Client: One lysine in a loop of this target has both antibody chains gathered around it. The target is a YdhG-like domain-containing protein from Propionibacteriaceae.

Its sequence is: MAENKPQTVDEYVESVPAASREHFDELRRLARESLPAATEVLGYGILGYQVPGRKGRAYISGWRDHVAIYPIPGDDELAAELAPFQRGKGTLWFTLTEPLPAELIRRTLRALLG

The starting antibody Fv is: VH: QVQLQESGPGLVKPSETLSLTCTVSGFVFILAENHWVRQAPGKGLEWLGVIDILGKTSYNTPFTSRLTISVDTSKNQFSLKLSSVTAADTAVYYCAREDEEGDTHWGQGTLVTVSS VL: EIVLTQSPDFQSVTPKEKVTITCRASQSVGLNLHWYQQKPDQSPKLLIKHATTLASGIPSRFSGSGSGTDFTLTINSLEAEDAATYYCQQDFSSLTTFGQGTKLEIK

Modelled complex:
């Protein structure tokens, strides 16, 4: 609910459901690793990454049954590799019952902001 | 509870622009897909297009030259403009929002009649 | 464009019966196939998301199955209130499409 919306990155991170904590923390680690120049920001109520002086943004989130990356990168070859994880038009959806595809995620994040 | 409500004129003259606004309440305006869908009387559902909160759009092929969807995050609104309307554009227009869990929330729909 | 073809177009059914509606996609949509119910003069209501997952608040008599190109909506014990038109919808491609609809009436 908007009234309980986190107001800082730390508040959002603490609000991530217990069920997705491990996957979300791994996703955050991959983002920090892949985007060393990026600043973590709160955007649209979730964790965002931006690089000063660049227009691109990437977002990650944790939910009760999945973790996600937004948006899908524009590179056609990479987008085709990401198709199995696509939900809707702009969400990369990763089940909590399987390991994160770390190298594919690194490539995705670099394509969005790298 | 997320609630959506369409607003705009119910009658539009041929060749003019149909303009509708969807107001989203319930105060969760995060990265979600905001859609317009219409239904001509007695017909099936026809997807018109989508806009995300960052302004990225996709439009159904027949409408690419006539349709503009926009978002105003400060007002929790997204809007539809359909130019050069004809009687074939008479329909009930729905706004719909897909949340991050994949559930969709729909407005009640508003009938727009294109007539002289 | 991904064309969704539903079958049947129309079905007259008796309460308590099991009802099956199919949706065939012209090319694979993976699990990105959703089912909607629409009653006269009402907005569409999501029943099944991502082929098999029951949407919030939907009775368990509804279920979905399939992946890729062939999908099924099942109503296990039909109730009178289930008389409606049913649509499948895909959002895998950049162009969202709906099936043509299946109308269920009560005998």
């Amino acid at each position: 609910m908007a009234e309980n919306k986190p107001q800082t990155v730390d508040e959002y991170v603490e609000s991530v459901p217990a069920a997705s904590r491990e996957h979300f923390d791994e996703l955050r680690r991959l983002a920090r690793e892949s985007l060393p120049a990026a600043t973590e920001v709160l955007g649209y109520g979730i964790l965002g990454y931006q690089v000063p002086g660049r227009k691109g943004r990437a977002y990650i989130s944790g939910w009760r049954d999945h973790v996600a990356i937004y948006p899908i990168p524009g590179d056609d070859e990479l987008a085709a590799e990401l198709a199995p994880f696509q939900r809707g038009k702009g969400t990369l959806w990763f089940t909590l019952t399987e390991p994160l595809p770390a190298e594919l995620i690194r490539r995705t994040l670099r394509a969005l902001l790298g | 509870q997320v609630q959506l409500q369409e607003s705009g004129p119910g009658l539009v003259k041929p060749s003019e622009t149909l303009s509708l606004t969807c107001t989203v309440s319930g105060f969760v305006f995060i990265l979600a897909e905001n859609h317009w869908v219409r239904q001509a009387p007695g017909k099936g559902l026809e997807w018109l297009g989508v806009i995300d909160i960052l302004g990225k759009t996709s439009y159904n092929t027949p409408f690419t030259s006539r349709l503009t969807i926009s978002v105003d995050t400060s007002k929790n609104q997204f809007s539809l403009k359909l130019s050069s309307v004809t009687a074939a554009d008479t329909a009930v227009y729905y706004c719909a929002r897909e949340d991050e869990e994949g559930d969709t929330h729909w407005g009640q729909g508003t009938l727009v009649t294109v007539s002289s | 464009e991904i064309v969704l073809t539903q079958s049947p177009d129309f079905q007259s059914v008796t309460p308590k019966e099991k009802v099956t509606i199919t949706c065939r996609a012209s090319q694979s949509v993976g699990l990105n196939l959703h089912w909607y119910q629409q009653k006269p003069d009402q907005s569409p209501k999501l029943l099944i998301k991502h082929a098999t997952t029951l949407a919030s608040g939907i009775p368990s008599r509804f279920s979905g199955s399939g992946s890729g190109t062939d999908f099924t909506l099942t109503i296990n014990s039909l109730e009178a209130e289930d008389a409606a038109t049913y649509y499948c919808q895909q959002d895998f491609s950049s162009l969202t499409t709906f099936g043509q609809g299946t109308k269920l009436e009560i005998k």

Consultant: That is Lys89. Target residues carry no prefix, while H: and L: mark the binder's heavy and light chains, each numbered sequentially. Elsewhere, the heavy chain meets Tyr44, Ile46, Trp63 and Tyr70, and the light chain meets Ala83, Gln86 and Arg87. All structures and binding changes here come from a model's predictions, and none is measured. Each step starts from the incumbent, the best design so far.

Client: Take L:F92T in CDR-L3. The phenylalanine rests on Ala83, and its backbone hydrogen-bonds to Gln86.

Consultant: That variant is expected to be a weaker binder. It cannot be placed reliably on the target, but a small, branched threonine probably covers Ala83 less well.

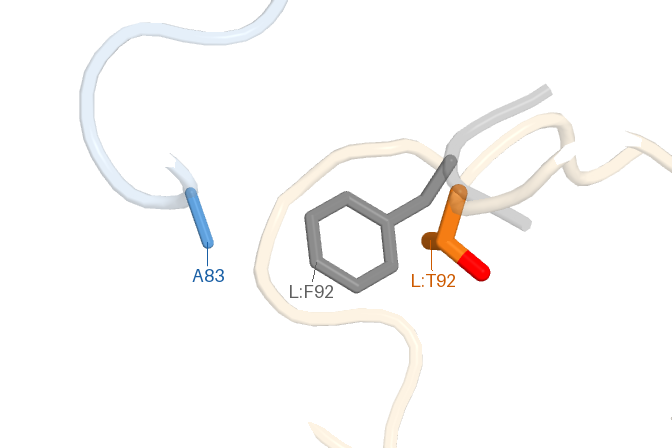
L:F92T beside Ala83, with the old side chain gray, the new one orange and target residues blue. In every panel, a dashed line is a polar contact in that particular model; the description keeps to bonds found in a majority of the models.

Client: What about H:F27Y/H:I30W/H:E100I/L:F92M? In CDR-H1, H:Phe27 has no lasting contact and H:Ile30 grazes Tyr44. H:Glu100 in CDR-H3 lies against Trp63, and L:Phe92 against Ala83.

Consultant: A weaker binder is expected, with no dependable structure. Losing the L:Phe92 ring may again contribute, though any of the four changes could be responsible.

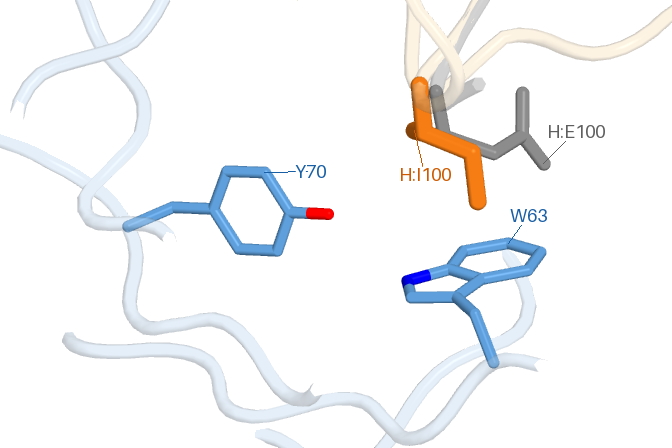
H:E100I near Trp63 and Tyr70, with the variant overlaid on the incumbent's pose.

Client: And H:G26R/L:D91E? H:Gly26 in CDR-H1 brushes Met1, while L:Asp91 in CDR-L3 sits against Gly88.

Consultant: Expected binding is about the same, so the starting design stays. The arginine finds no steady partner, the longer glutamate only skims Gln86, Gly88 and Lys89, and L:Asn32 loses its hydrogen bond to the Gln86 backbone.

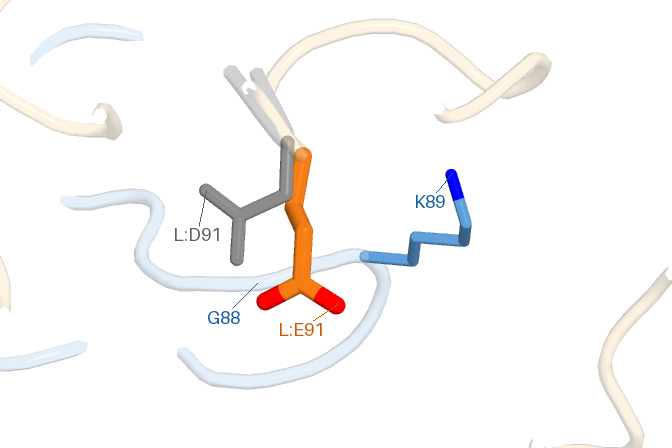
L:D91E beside Gly88 and Lys89.

Client: Next is H:L31V/H:I53Y/L:S94Q/L:T96D. H:Leu31 in CDR-H1 contacts Ile46 and Tyr70, and H:Ile53 in CDR-H2 contacts Tyr44. In CDR-L3, L:Thr96 and the backbone of L:Ser94 hydrogen-bond to Lys89.

Consultant: This is expected to be a stronger binder and becomes the incumbent. L:Asp96 forms a salt bridge with Lys89, H:Val31 keeps Tyr70, and H:Tyr53 keeps Tyr44. L:Gln94 only brushes Lys89, and L:His50 loses its hydrogen bond to Arg87. Pairing the lysine's positive charge plausibly outweighs those losses, although this step isolates no single change.

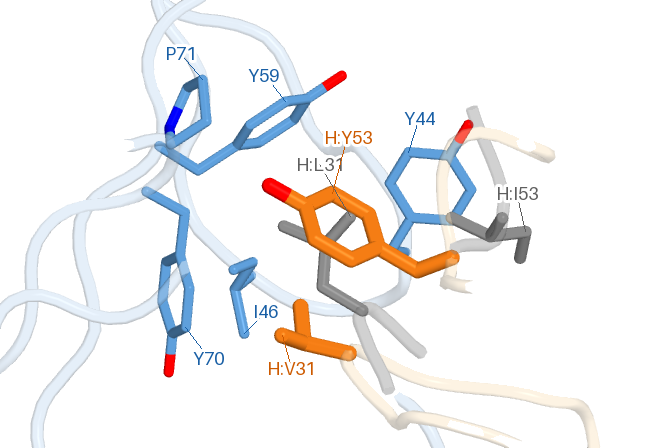
H:L31V/H:I53Y among Tyr44, Ile46, Tyr59, Tyr70 and Pro71.

Client: What does L:D96N do, replacing the aspartate that pairs with Lys89?

Consultant: It is expected to give a far weaker binder, and no trustworthy pose emerges. Asparagine is nearly the same size and can still hydrogen-bond, but it is neutral. That points to the negative charge as the important feature here.

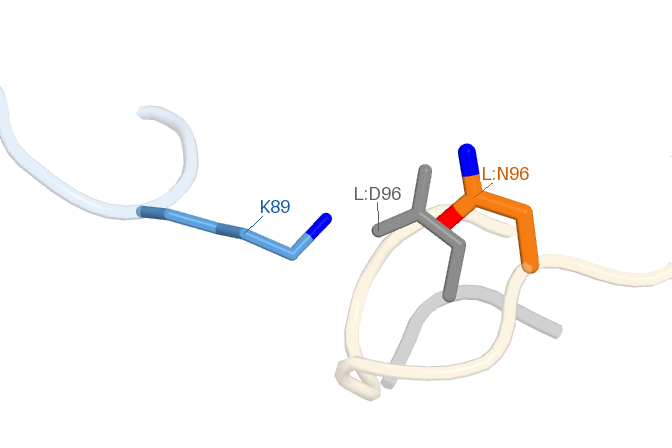
L:D96N next to Lys89.

Client: Consider H:E33I/H:V50W/L:L31D/L:D91E. H:Glu33 in CDR-H1 hydrogen-bonds to the Lys89 backbone, and H:Val50 in CDR-H2 presses on that lysine. L:Leu31 in CDR-L1 lies against Arg87, while L:Asp91 now only grazes Gly88 and Lys89.

Consultant: The expectation is a far weaker binder, whose placement is uncertain. An isoleucine side chain cannot hydrogen-bond, and tryptophan may crowd the lysine, but the individual effects cannot be separated.

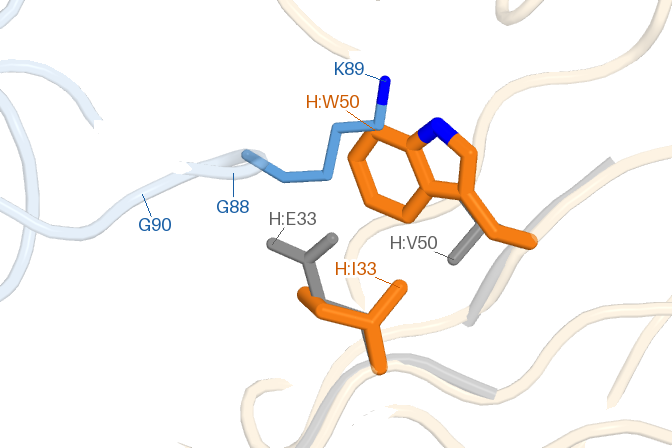
H:E33I/H:V50W around Gly88, Lys89 and Gly90.

Client: How about L:L31W/L:D96Y, at the leucine on Arg87 and the aspartate bridging to Lys89?

Consultant: This too is expected to be a far weaker binder, with no reliable contacts to inspect. Tyrosine removes the charge, as asparagine does, which could be enough, though the bulky tryptophan may add its own cost.

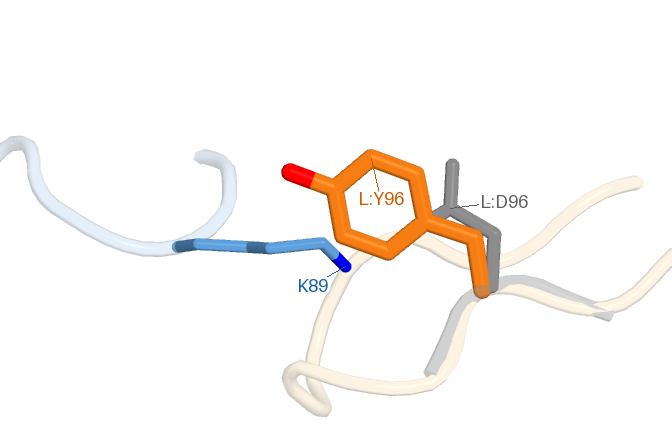
L:D96Y near Lys89, with the variant overlaid on the incumbent's pose.

Client: Then L:G30Y/L:Q94S. L:Gly30 in CDR-L1 has no steady contact, and L:Gln94 just reaches Lys89.

Consultant: A far stronger binder is expected, and both changes carry forward. L:Tyr30 lies on Ala83 and Pro84 in a target helix, while the restored serine touches Lys89 only lightly. Covering that nonpolar patch may help, as may replacing a flexible glycine or shortening the side chain at L:94.

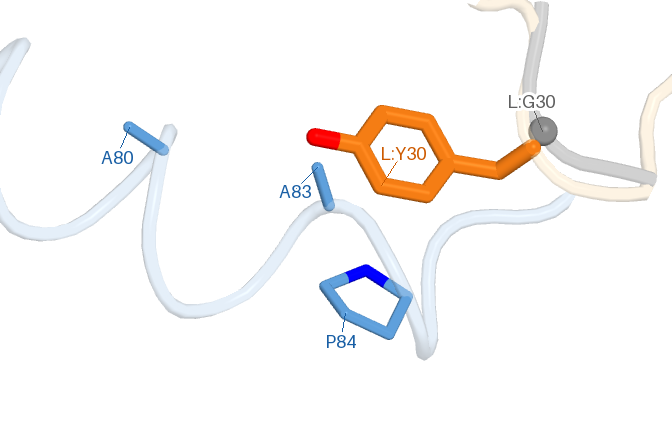
L:G30Y beside Ala80, Ala83 and Pro84.

Client: What of H:Y53F alone? That tyrosine sits against Tyr44.

Consultant: It is expected to be a stronger binder and takes over as incumbent. The phenylalanine contacts Ile46 and Tyr70 as well as Tyr44. H:Val31 gains Trp63 and H:Leu54 gains Tyr59 and Pro71, although H:Glu33 stops packing against Lys89. Without a hydroxyl needing water or a polar partner, the ring probably settles better into this hydrophobic patch.

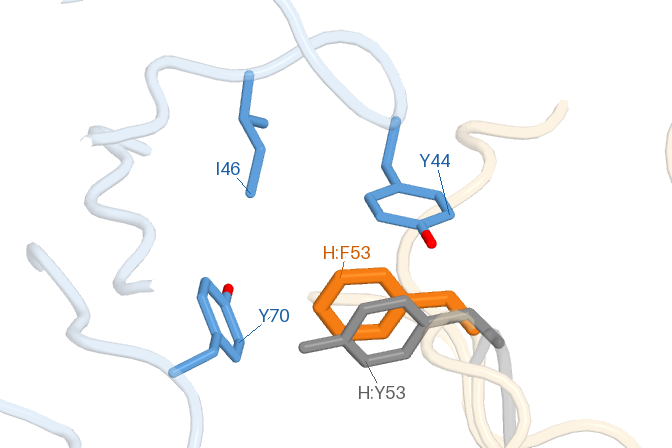
H:Y53F with Tyr44, Ile46 and Tyr70.

Client: Now H:F29W/H:L54Y/L:L31Q/L:D91Q. H:Phe29 in CDR-H1 meets Trp63, and H:Leu54 in CDR-H2 meets Tyr44, Tyr59 and Pro71. L:Leu31 rests on Arg87, and L:Asp91 skims Gly88 and Lys89.

Consultant: That combination is expected to be a weaker binder. H:Trp29 adds Pro6, but H:Tyr54 lacks the Tyr59 contact, H:Phe53 loses Ile46, and L:Gln31 only grazes Pro84 and Arg87. The larger rings may disturb the hydrophobic fit, despite new contacts elsewhere.

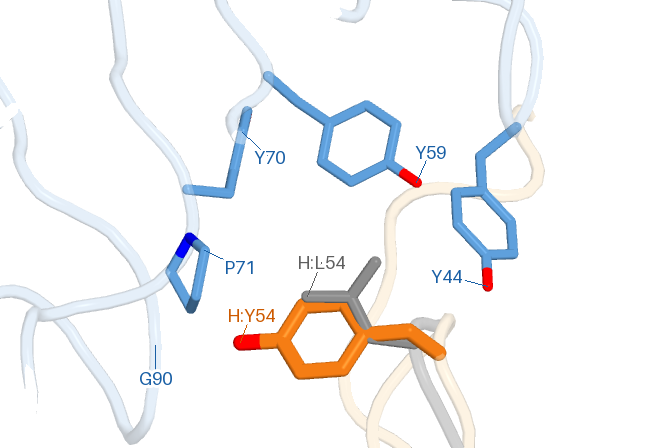
H:L54Y among Tyr44, Tyr59, Tyr70, Pro71 and Gly90.

Client: And H:I30P/H:E101R? H:Ile30 leans on Tyr44, and H:Glu101 in CDR-H3 makes a salt bridge with Arg64.

Consultant: It is expected to bind about equally well, so the incumbent holds. Proline keeps the Tyr44 contact, while H:Arg101 puts a positive charge near Arg64. The contacts do not explain why that is tolerated, but the bridge appears dispensable.

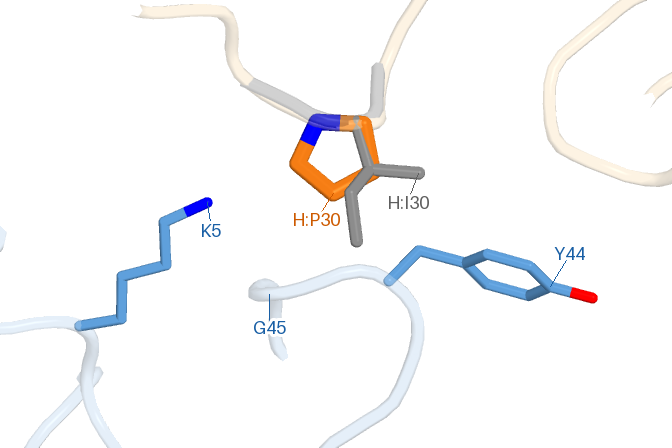
H:I30P near Lys5, Tyr44 and Gly45.

Client: What happens with H:F29M, where the ring lies against Trp63?

Consultant: Predicted binding is essentially unchanged, and the phenylalanine stays. Methionine also contacts Trp63, suggesting that a flexible nonpolar side chain can do the ring's job.

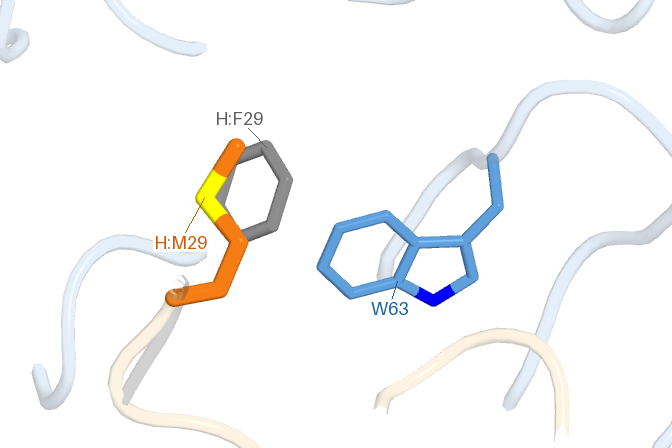
H:F29M beside Trp63.

Client: How does H:V28I/L:Y30V fare? H:Val28 in CDR-H1 has no regular partner, and L:Tyr30 covers Ala83 and Pro84.

Consultant: A comparable binder is expected, and neither change is kept. H:Ile28 brushes Ala2, and L:Val30 only lightly touches Ala83 and Pro84. So the earlier gain with L:G30Y/L:Q94S probably does not depend on broad coverage by an aromatic ring.

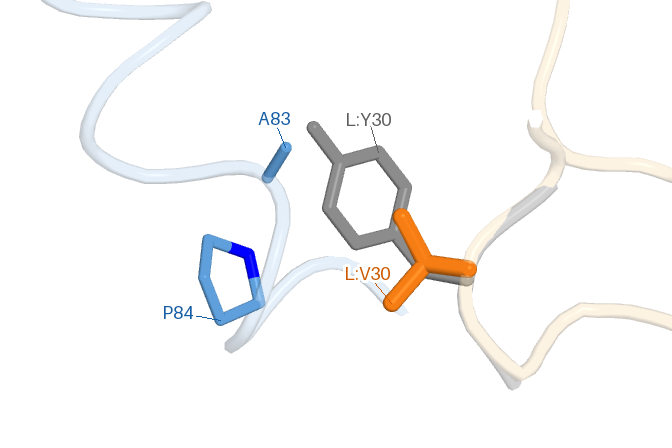
L:Y30V beside Ala83 and Pro84.

Client: Take H:E33L, at the glutamate that hydrogen-bonds to the Lys89 backbone.

Consultant: Here a weaker binder is expected. Leucine makes no steady contact, and packing is lost between H:Trp47 and Lys89, L:Leu31 and Arg87, and L:His50 and Trp93. The glutamate's bond likely helps hold the target loop against both chains.

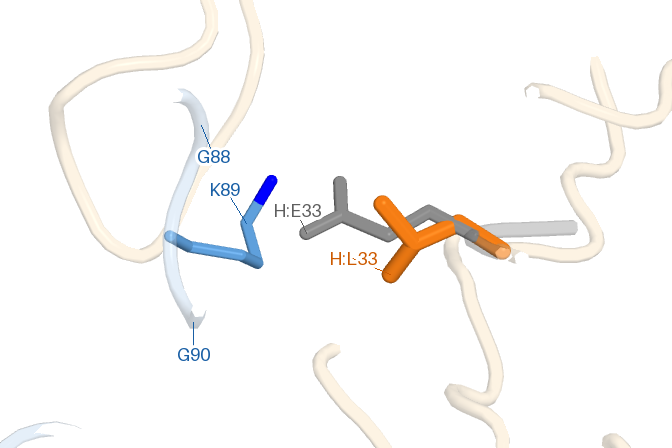
H:E33L near Gly88, Lys89 and Gly90.

Client: What about H:E33D/H:E101D/L:L95V/L:D96W? H:Glu33 bonds to the Lys89 backbone and H:Glu101 pairs with Arg64. In CDR-L3, L:Leu95 grazes Lys89 and L:Asp96 bridges to it.

Consultant: This is expected to be a far weaker binder. The shorter H:Asp33 hardly reaches Lys89, H:Asp101 sits near the like-charged Asp65, and neither L:Val95 nor L:Trp96 holds a contact. Lys89 pairs with H:Asp52 instead. Losing its former partners is the likely cost, consistent with the single changes at H:33 and L:96.

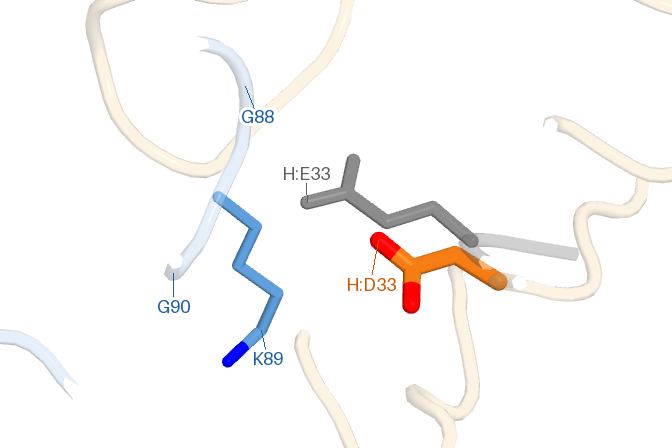
H:E33D near Gly88, Lys89 and Gly90.

Client: And H:I30P/L:L31Q, where isoleucine meets Tyr44 and leucine meets Arg87?

Consultant: Expected binding stays level, leaving the incumbent in place. Proline and glutamine each keep the same partner, so both positions seem tolerant. This also hints that L:L31Q is not the main problem in the earlier combination containing H:L54Y.

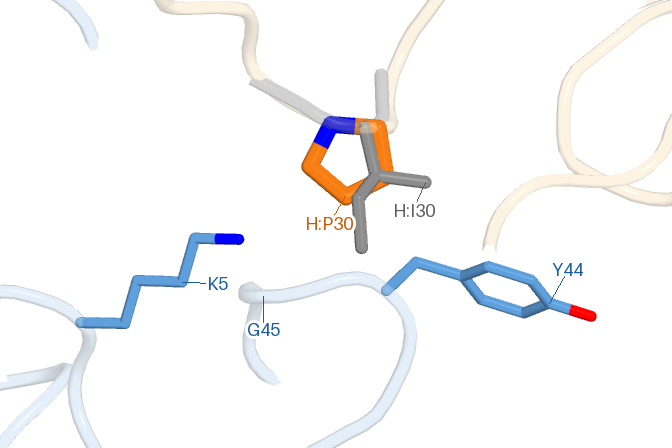
H:I30P with Lys5, Tyr44 and Gly45.

Client: What about H:S58D/L:L95S? H:Ser58 in CDR-H2 sits against Lys89, which L:Leu95 only brushes.

Consultant: It is expected to be a similar binder, so neither change is adopted. H:Asp58 contacts Lys89 without forming a salt bridge, and L:Ser95 remains marginal. Another acid may add little when the lysine is already paired.

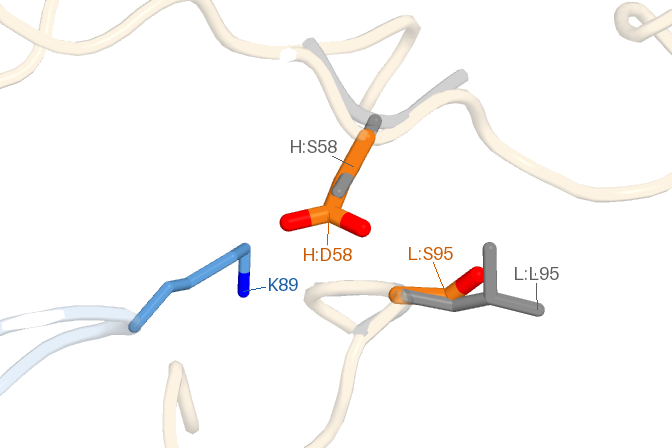
H:S58D/L:L95S around Lys89.

Client: Which design comes out best overall?

Consultant: The incumbent after H:Y53F, which differs from the start by H:L31V/H:I53F/L:G30Y/L:T96D. It is expected to be a far stronger binder than the start, and its interface is confidently modelled.

Its sequence is: VH: QVQLQESGPGLVKPSETLSLTCTVSGFVFIVAENHWVRQAPGKGLEWLGVIDFLGKTSYNTPFTSRLTISVDTSKNQFSLKLSSVTAADTAVYYCAREDEEGDTHWGQGTLVTVSS VL: EIVLTQSPDFQSVTPKEKVTITCRASQSVYLNLHWYQQKPDQSPKLLIKHATTLASGIPSRFSGSGSGTDFTLTINSLEAEDAATYYCQQDFSSLDTFGQGTKLEIK

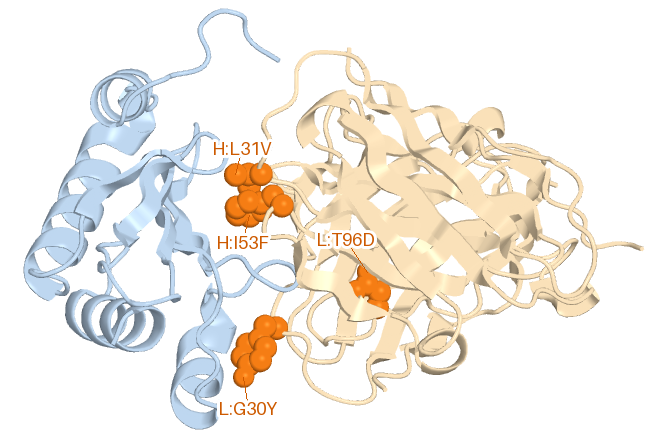
The whole final complex, with the target pale blue, the binder pale orange and side chains that differ from the start as orange spheres.

Client: So what does this target want from a binder?

Consultant: Above all, the predictions favor well-placed partners for Lys89: aspartate at L:96 for its charge and glutamate at H:33 for its backbone, with H:Trp47 and H:Val50 packed alongside. On the patch formed by Tyr44, Ile46 and Tyr70, they favor phenylalanine over tyrosine at H:53, flanked in the best design by nonpolar H:Val31 and H:Leu54. Near Ala83 and Pro84, they favor keeping L:Phe92, with tyrosine or valine at L:30.

There appears to be more freedom at H:29, H:30, H:58, H:101, L:31 and L:95, so a contact, even a salt bridge, need not be essential. The predictions argue against a neutral residue at L:96, a hydrophobic one at H:33 and threonine at L:92. Bulkier rings at H:50 and H:54 also deserve caution, though that evidence comes only from combined changes.